The starting design is an 85-residue minibinder that rests two helices and their connecting loop against strands and loops of its target, the capsular polysaccharide assembling protein CapF C-terminal domain-containing protein from Chitinophagaceae.

Target sequence: MVSVTPVTEIGADARGTTHVFDNDRTGQLMVTYRVAGSVSGRHYHTGRSPHKNPERLVLMSGTAVINWLHIETKATGSCTATAPAIIEIQPLAWHEVVAQTDIAVLELNSLKDGRGDTFNMEGNALY

Starting design: GPPPTFTRADAEEFERAAREAVRRAPGNATYRRYHEDARAILAVVRRDGRLPADGRPDEDDPADYYTTSELIFMLEQVRQFLRQQ

The predicted pose of the binder on its target:
Amino acid sequence: MVSVTPVTEIGADARGTTHVFDNDRTGQLMVTYRVAGSVSGRHYHTGRSPHKNPERLVLMSGTAVINWLHIETKATGSCTATAPAIIEIQPLAWHEVVAQTDIAVLELNSLKDGRGDTFNMEGNALY
Amino acid sequence: GPPPTFTRADAEEFERAAREAVRRAPGNATYRRYHEDARAILAVVRRDGRLPADGRPDEDDPADYYTTSELIFMLEQVRQFLRQQ
Repeated sequence: MVSVTPVTEIGADARGTTHVFDNDRTGQLMVTYRVAGSVSGRHYHTGRSPHKNPERLVLMSGTAVINWLHIETKATGSCTATAPAIIEIQPLAWHEVVAQTDIAVLELNSLKDGRGDTFNMEGNALY
Repeated sequence: GPPPTFTRADAEEFERAAREAVRRAPGNATYRRYHEDARAILAVVRRDGRLPADGRPDEDDPADYYTTSELIFMLEQVRQFLRQQ
């Protein structure tokens, strides 16, 4: 339901590192910063928008834990993402993102991609 | 089927279990957060004699922040961790 894939490093020097990934999502994207100890998400989507099927996040800095539950099967899991990483979250996976450190995230979706398609674990619409 | 429930006994167990999970895995961010939440929830249950509400993500009261199903999920996560020993 949730996968974490390291972003490929293509170079490093005294200034730092460079990483690349292939991206096919266009239009508005979101940049999100969260402080250590915070929790984000606590919802699921049904994947009405292609940009929520799957939801794709690029963790740009820090470390996060993604805890998840599939709404229909009730399967659960947990995975850790260490930047730079791509996090993919499938439809019907209720998830929370726990910031282990301060984190920075590039969300490969617009705000509108979740409109009318964001639910709590009880199935109640959030927005 | 009947709706899920989260009782006062569950709130008491959640605080105990989360506290023990933190003791066994002190670097685990999930269990530290769950213990913080469990203490806040238990304090509200003891103060007001009420069970957690239906969850409003923008609410400032920790007892009202989670849905019943989310509280059950968190309790089960710490239970599973403790059972693995």

On binder helix 2, Arg33, Tyr34 and Asp37 meet target Gly37, Glu96 and Arg42, respectively. On helix 3, Ser69, Glu70 and Phe73 cover a patch around target Trp94, Met121 and Glu122. All structures and binding effects here come from computational prediction, not from measurement.

## Mutant 1

Q: Binder Tyr34 hydrogen-bonds to and lies against target Glu96, while loop residue Asp54 grazes target Asn120. What does Y34Q/D54Y do?

A: It is expected to reduce affinity sharply. No reliable binding arrangement emerges. Losing the ring at 34 is a plausible cause, though this pair cannot separate the swaps.

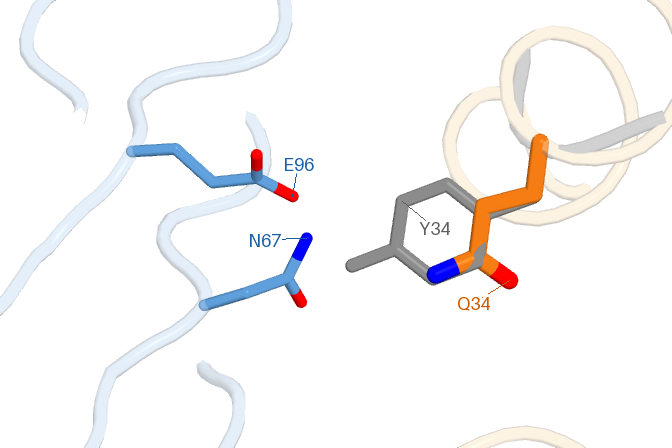
Y34Q near target Asn67 and Glu96, with the old side chain gray, the new one orange and target residues blue. Throughout, dashed lines are the polar contacts of just the one model drawn; the text follows the consensus of the predictions, so the two can differ.

## Mutant 2

Q: What if Y34N alone replaces the tyrosine facing target Glu96?

A: The predicted effect is strongly negative, and the binder's placement becomes uncertain. Asparagine can donate hydrogen bonds but probably lacks the necessary reach and packing surface.

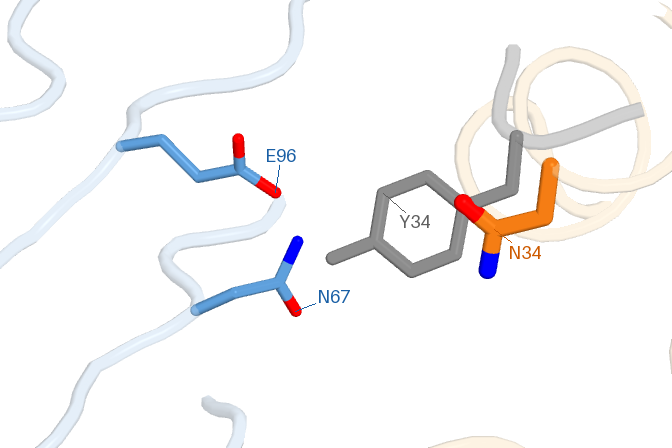
Y34N beside target Asn67 and Glu96.

## Mutant 3

Q: Target Arg42 forms a salt bridge with binder Asp37, and a hydrogen bond and packing contact with binder loop residue Tyr66. How does D37W/Y66D fare?

A: Predicted binding is essentially unchanged, so neither swap is kept. Trp37 rests against target Val39 and Arg42, while Asp66 takes over the salt bridge. The positions seem to trade their acidic and aromatic roles.

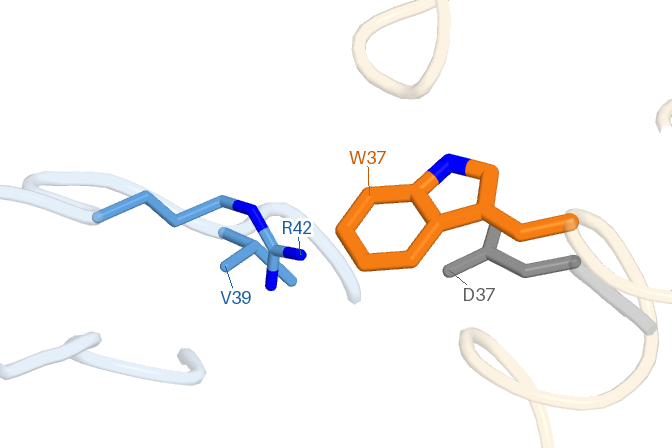
D37W with target Val39 and Arg42.

## Mutant 4

Q: Binder Thr30 hydrogen-bonds to target Asn67, Tyr66 to target Arg42, and Glu70 to target Trp94 and the Met121 backbone. What follows from T30I/Y66M/E70R?

A: The modelled interface deteriorates severely, leaving no trustworthy contacts to inspect. Arginine cannot accept hydrogen bonds as glutamate does, but the other swaps also remove polar groups and may share the blame.

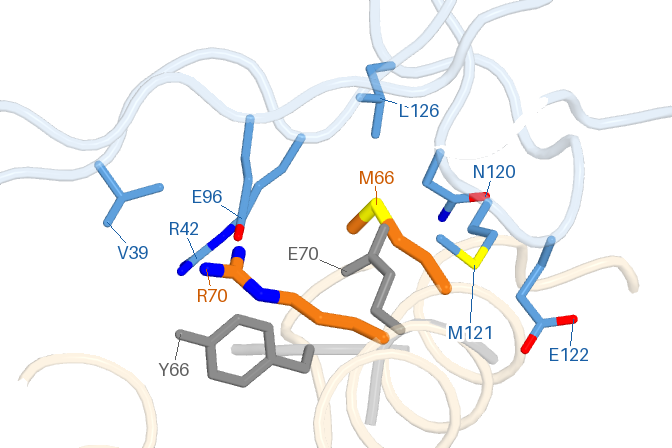
E70R and Y66M, overlaid on the earlier pose, near target Arg42, Met121 and Glu122.

## Mutant 5

Q: Binder Ala29 touches target Gln100. On helix 3, Thr68 brushes target Glu122, while Ser69 hydrogen-bonds to it and touches target Met121. What does A29H/T68I/S69I do?

A: It gives a poorer predicted binder. His29 adds hydrogen bonds to target Gln100, but Ile68 makes no lasting contact and Ile69 only packs. Losing the serine's bonds and the binder's Asp37 salt bridge may outweigh the gains.

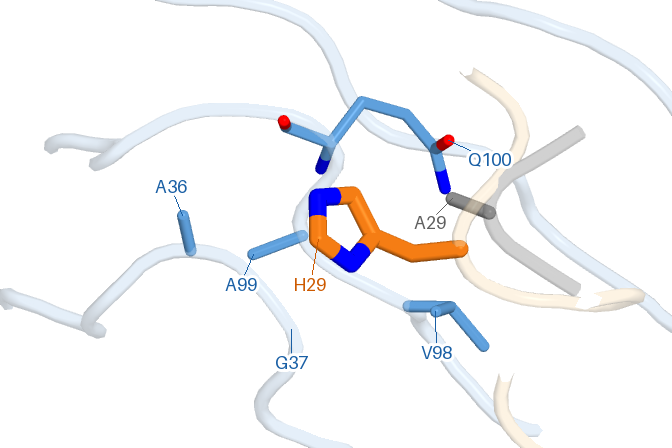
A29H near target Gly37 and Gln100.

## Mutant 6

Q: Binder Arg33 hydrogen-bonds to the target's Gly37 backbone and leans on its Val39, close to the like charge of its Arg42. How does R33E fare?

A: It is far inferior by the score and has no dependable docking position. Arginine's hydrogen-bond donation and long side chain probably matter more than any repulsion it causes.

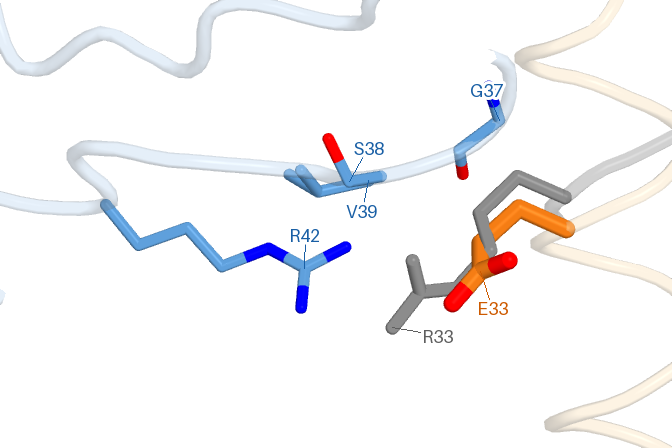
R33E near target Gly37, Val39 and Arg42.

## Mutant 7

Q: Binder Tyr65 has no stable partner, Tyr66 engages target Arg42, and Glu70 engages target Trp94 and Met121. What comes of Y65R/Y66E/E70R?

A: Expected affinity falls steeply, and the complex cannot be modelled with confidence. E70R, shared with mutant 4, is a suspect, although neither mutant isolates it.

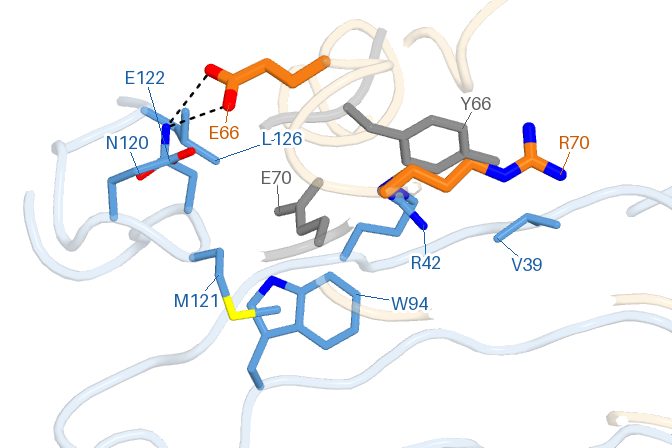
E70R and Y66E near target Arg42, Trp94 and Met121.

## Mutant 8

Q: What does Y65R do alone, at a loop position without a lasting target contact?

A: The predicted effect is neutral, and the starting design remains the current lead. Arg65 finds no partner either, which points to the other swaps as the trouble in mutant 7.

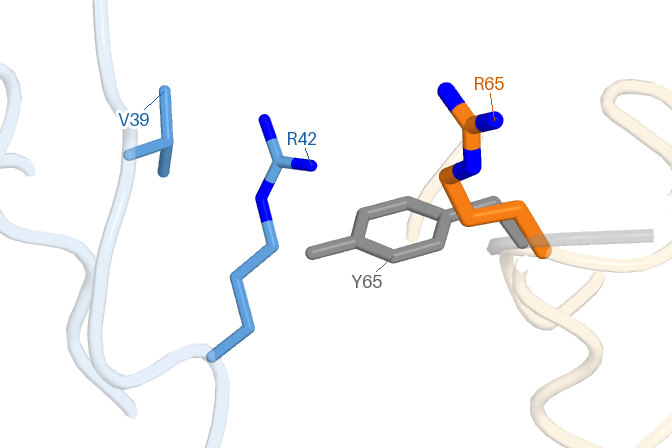
Y65R with target Val39 and Arg42.

## Mutant 9

Q: Leu71, on binder helix 3, makes no sustained contact with the target. What happens with L71A?

A: The modelled interface improves greatly, and this mutant becomes the current lead. Ala71 also stays off the target, so contacts do not explain the gain. A smaller side chain might let the binder's helices settle differently.

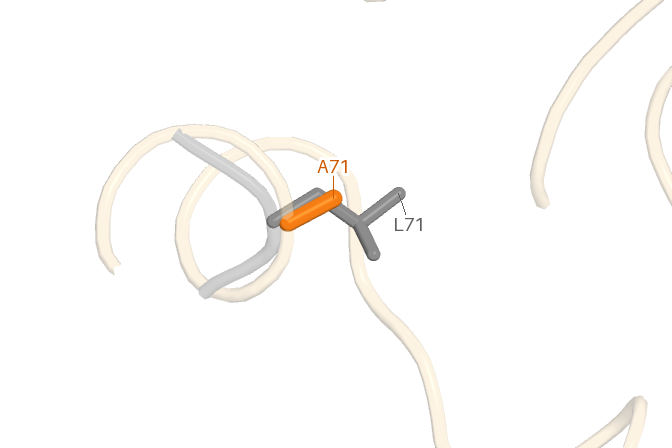
L71A, with no target residue near enough to draw.

## Mutant 10

Q: Binder Glu70 hydrogen-bonds to target Trp94, and Phe73 nestles among target Leu69, Thr76, Trp94 and Met121. How does E70K/F73L compare with the current lead?

A: It is a much poorer predicted binder, with no clear placement. A positive charge at 70 again accompanies a large loss, though leucine may also fill the largely hydrophobic patch less well.

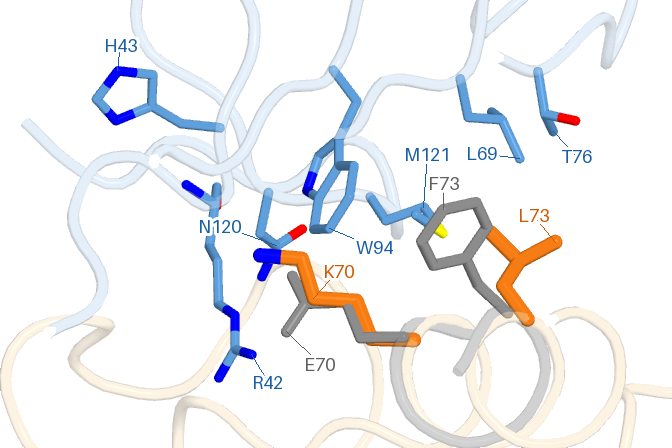
E70K/F73L, overlaid on the earlier pose, near target Leu69, Thr76, Trp94 and Met121.

## Mutant 11

Q: Y34I puts a branched hydrocarbon where tyrosine bonds to target Glu96. What is the result?

A: The swap is expected to reduce affinity greatly, and the binding geometry is unresolved. Hydrophobicity alone seems insufficient, as isoleucine has neither the ring nor a hydrogen-bond donor.

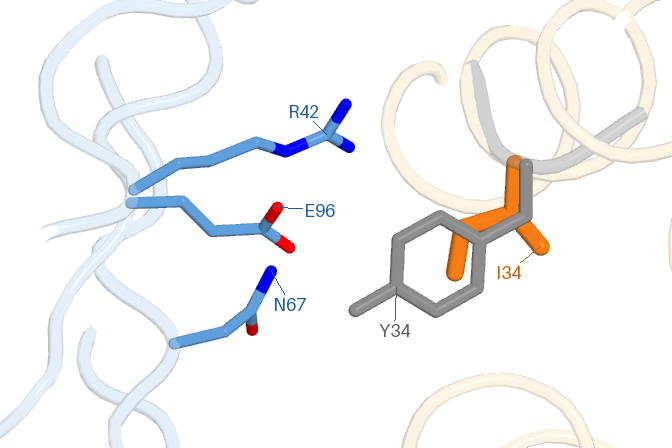
Y34I, overlaid on the earlier pose, near target Arg42, Asn67 and Glu96.

## Mutant 12

Q: Binder Glu36 on helix 2 and Arg56 in the loop lack regular target partners, while Thr68 bonds through its backbone to target Glu122. What does E36I/R56N/T68A do?

A: The predicted effect is positive, and all three swaps join the current lead. Asn56 lies against target Leu126, Ile36 stays clear, and Ala68 only skims target Glu122. The binder's Ala53 backbone gains hydrogen bonds to target Asn120 and Asn124, and Phe73 reaches target Trp68. A better-seated loop may be responsible, but no single swap can be credited.

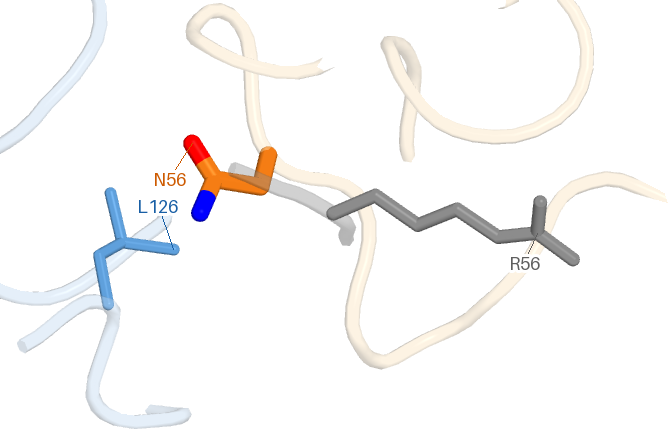
R56N beside target Leu126.

## Mutant 13

Q: Y34W enlarges the ring that packs against and bonds to target Glu96. How does it fare?

A: It is inferior by the score, though less drastically than the earlier swaps here. Trp34 keeps the hydrogen bond but loses the packing, suggesting that another aromatic donor only partly reproduces tyrosine's fit.

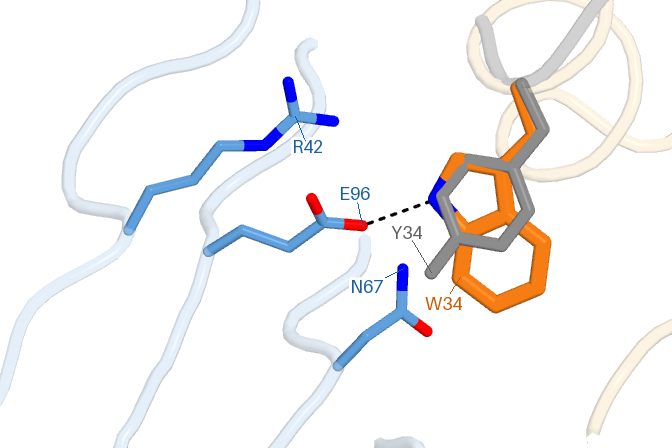
Y34W with target Arg42, Asn67 and Glu96.

## Mutant 14

Q: Binder Arg33 now contacts target Gly37, Val39 and Val98, and Ser69 still hydrogen-bonds to target Glu122. What follows from R33E/S69A?

A: The modelled interface deteriorates badly, with no credible bound structure. R33E alone was damaging earlier and could account for this, leaving alanine's contribution unknown.

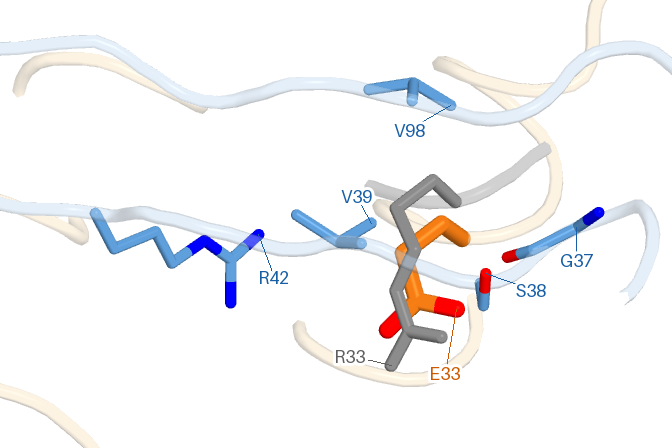
R33E near target Gly37, Val39, Arg42 and Val98.

## Mutant 15

Q: R33K/D58S keeps the positive charge beside target Gly37 and Val39, and replaces a loop aspartate that has no firm contact. What happens?

A: The pair is expected to reduce affinity. Lys33 still touches target Val39 but loses the Gly37 bond and Val98 contact, while Ser58 remains unengaged. The binder's Gly55 also loses its bond to target Asn120. Charge alone may not replace arginine's guanidinium group, though D58S could contribute.

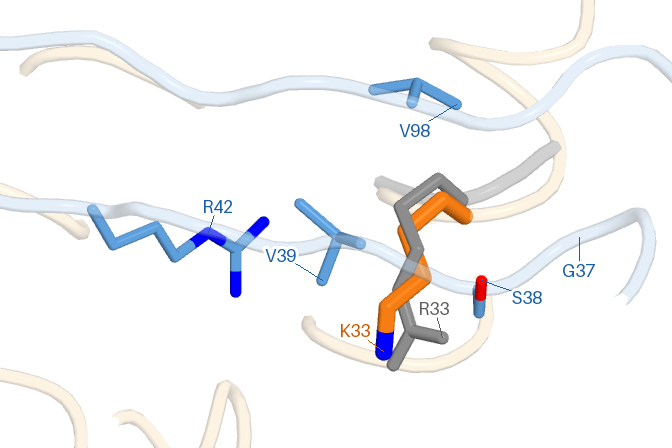
R33K near target Gly37, Val39, Arg42 and Val98.

## Mutant 16

Q: Binder loop residue Thr67 sits against target Asn120 and Glu122. What does T67N change?

A: It is about level by the score and is not kept. The new asparagine touches only target Glu122, but gains by binder Pro57 and Glu70 may compensate.

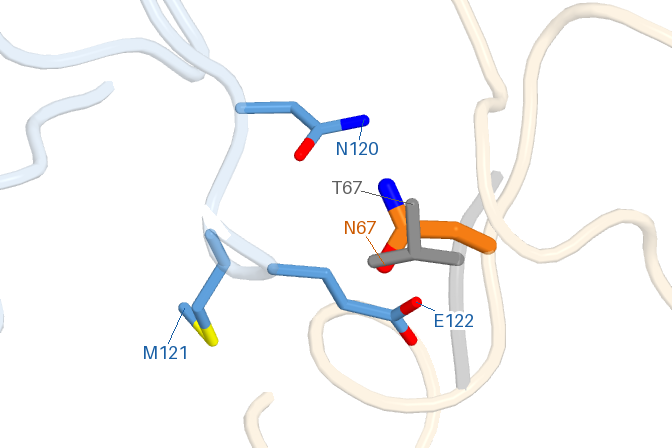
T67N beside target Asn120, Met121 and Glu122.

## Mutant 17

Q: Binder Ser69 touches target Met121 and bonds to target Glu122 through both backbone and side chain. How does S69F fare?

A: The predicted effect is negative. Phe69 packs against both residues and keeps the backbone bond, but the hydroxyl's bond disappears, as do loop bonds to target Asn120. As with isoleucine, bulk seems a poor exchange for a small donor.

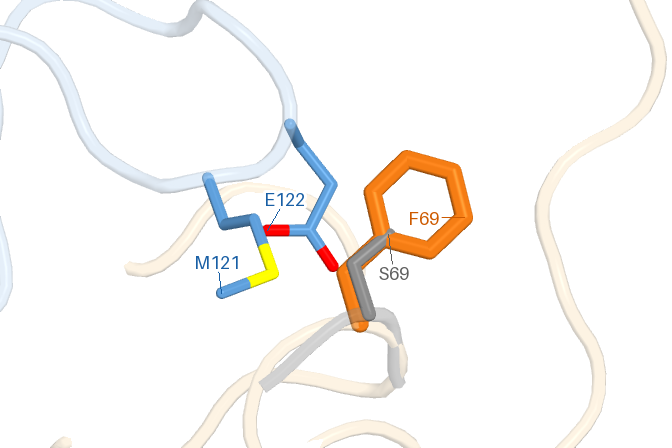
S69F beside target Met121 and Glu122.

## Mutant 18

Q: Neither Asp58 nor Glu59 in the binder's loop consistently touches the target. What does D58M/E59S do?

A: It is expected to enhance affinity, and both swaps enter the current lead. Met58 rests on target Tyr127, while Ser59 stays free. Binder Pro57 now meets target Leu126, and Tyr65 hydrogen-bonds to and packs against target Arg42. A less acidic, more hydrophobic loop may lie closer, although the swaps' shares are unknown.

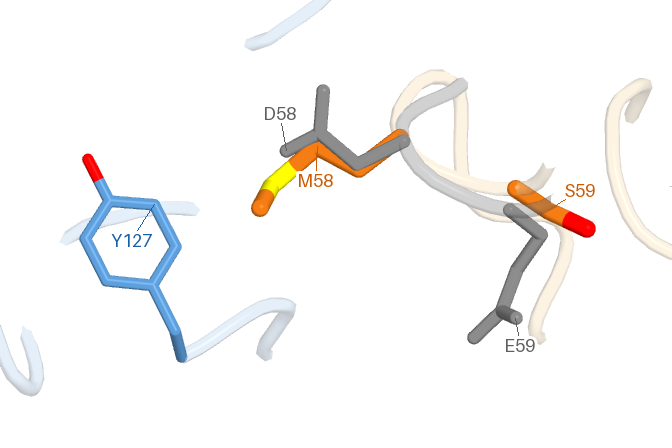
D58M/E59S near target Tyr127.

## Mutant 19

Q: Binder loop residue Asp54 lightly touches target Asn120 and Asn124. What comes of D54F?

A: The mutant is a poorer predicted binder. Phe54 packs against target Asn124 and Leu126, but hydrogen bonds from binder Ala53 to target Asn120 and from binder Glu70 to target Met121 vanish. The ring may push neighboring contacts out of place.

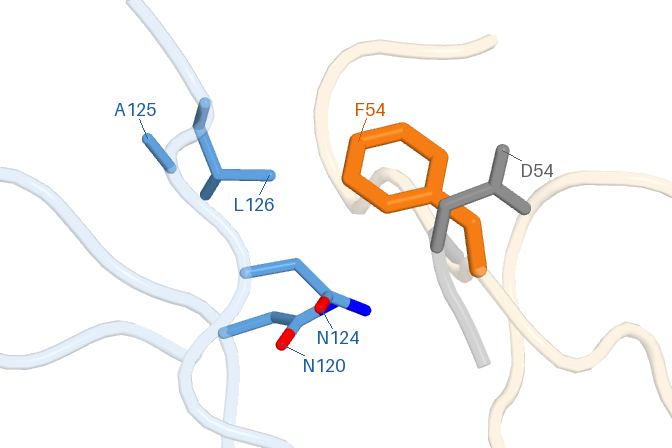
D54F near target Asn120, Asn124 and Leu126.

## The final design

The best design is mutant 18, which carries E36I/R56N/D58M/E59S/T68A/L71A. It is a far better predicted binder than the start, with a confidently modelled interface.

Final sequence: GPPPTFTRADAEEFERAAREAVRRAPGNATYRRYHIDARAILAVVRRDGRLPADGNPMSDDPADYYTASEAIFMLEQVRQFLRQQ

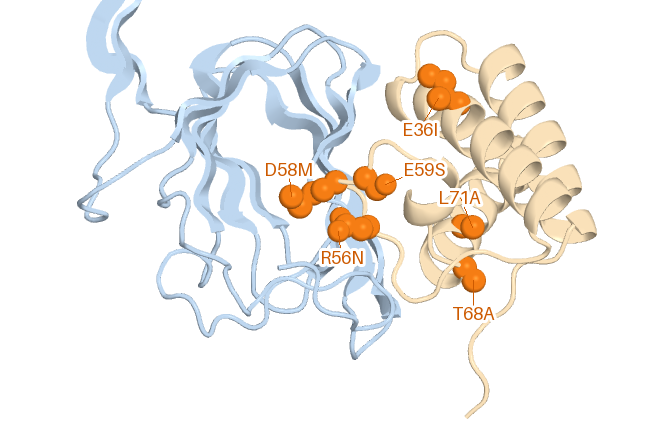
The final complex, with the target pale blue, the binder pale orange and side chains that differ from the start as orange spheres.

## What this target wants

On binder helix 2, the predictions favor arginine at 33 against target Val39 and tyrosine at 34 to pack against and bond to target Glu96. Target Arg42 accepts an acidic partner at binder position 37 or 66. On helix 3, they favor a small donor at 69 for target Glu122 and alanine over leucine at 71, away from the contact surface. Glu70 and Phe73 appear suited to target Trp94 and Met121, though neither was changed alone.

The favored loop offers backbone hydrogen bonds to target Asn120 and Asn124, with binder Asn56, Pro57 and Met58 covering target Leu126 and Tyr127. The predictions argue against replacing binder Arg33 or Tyr34, against bulky side chains at 54 or 69, and probably against positive charge at 70.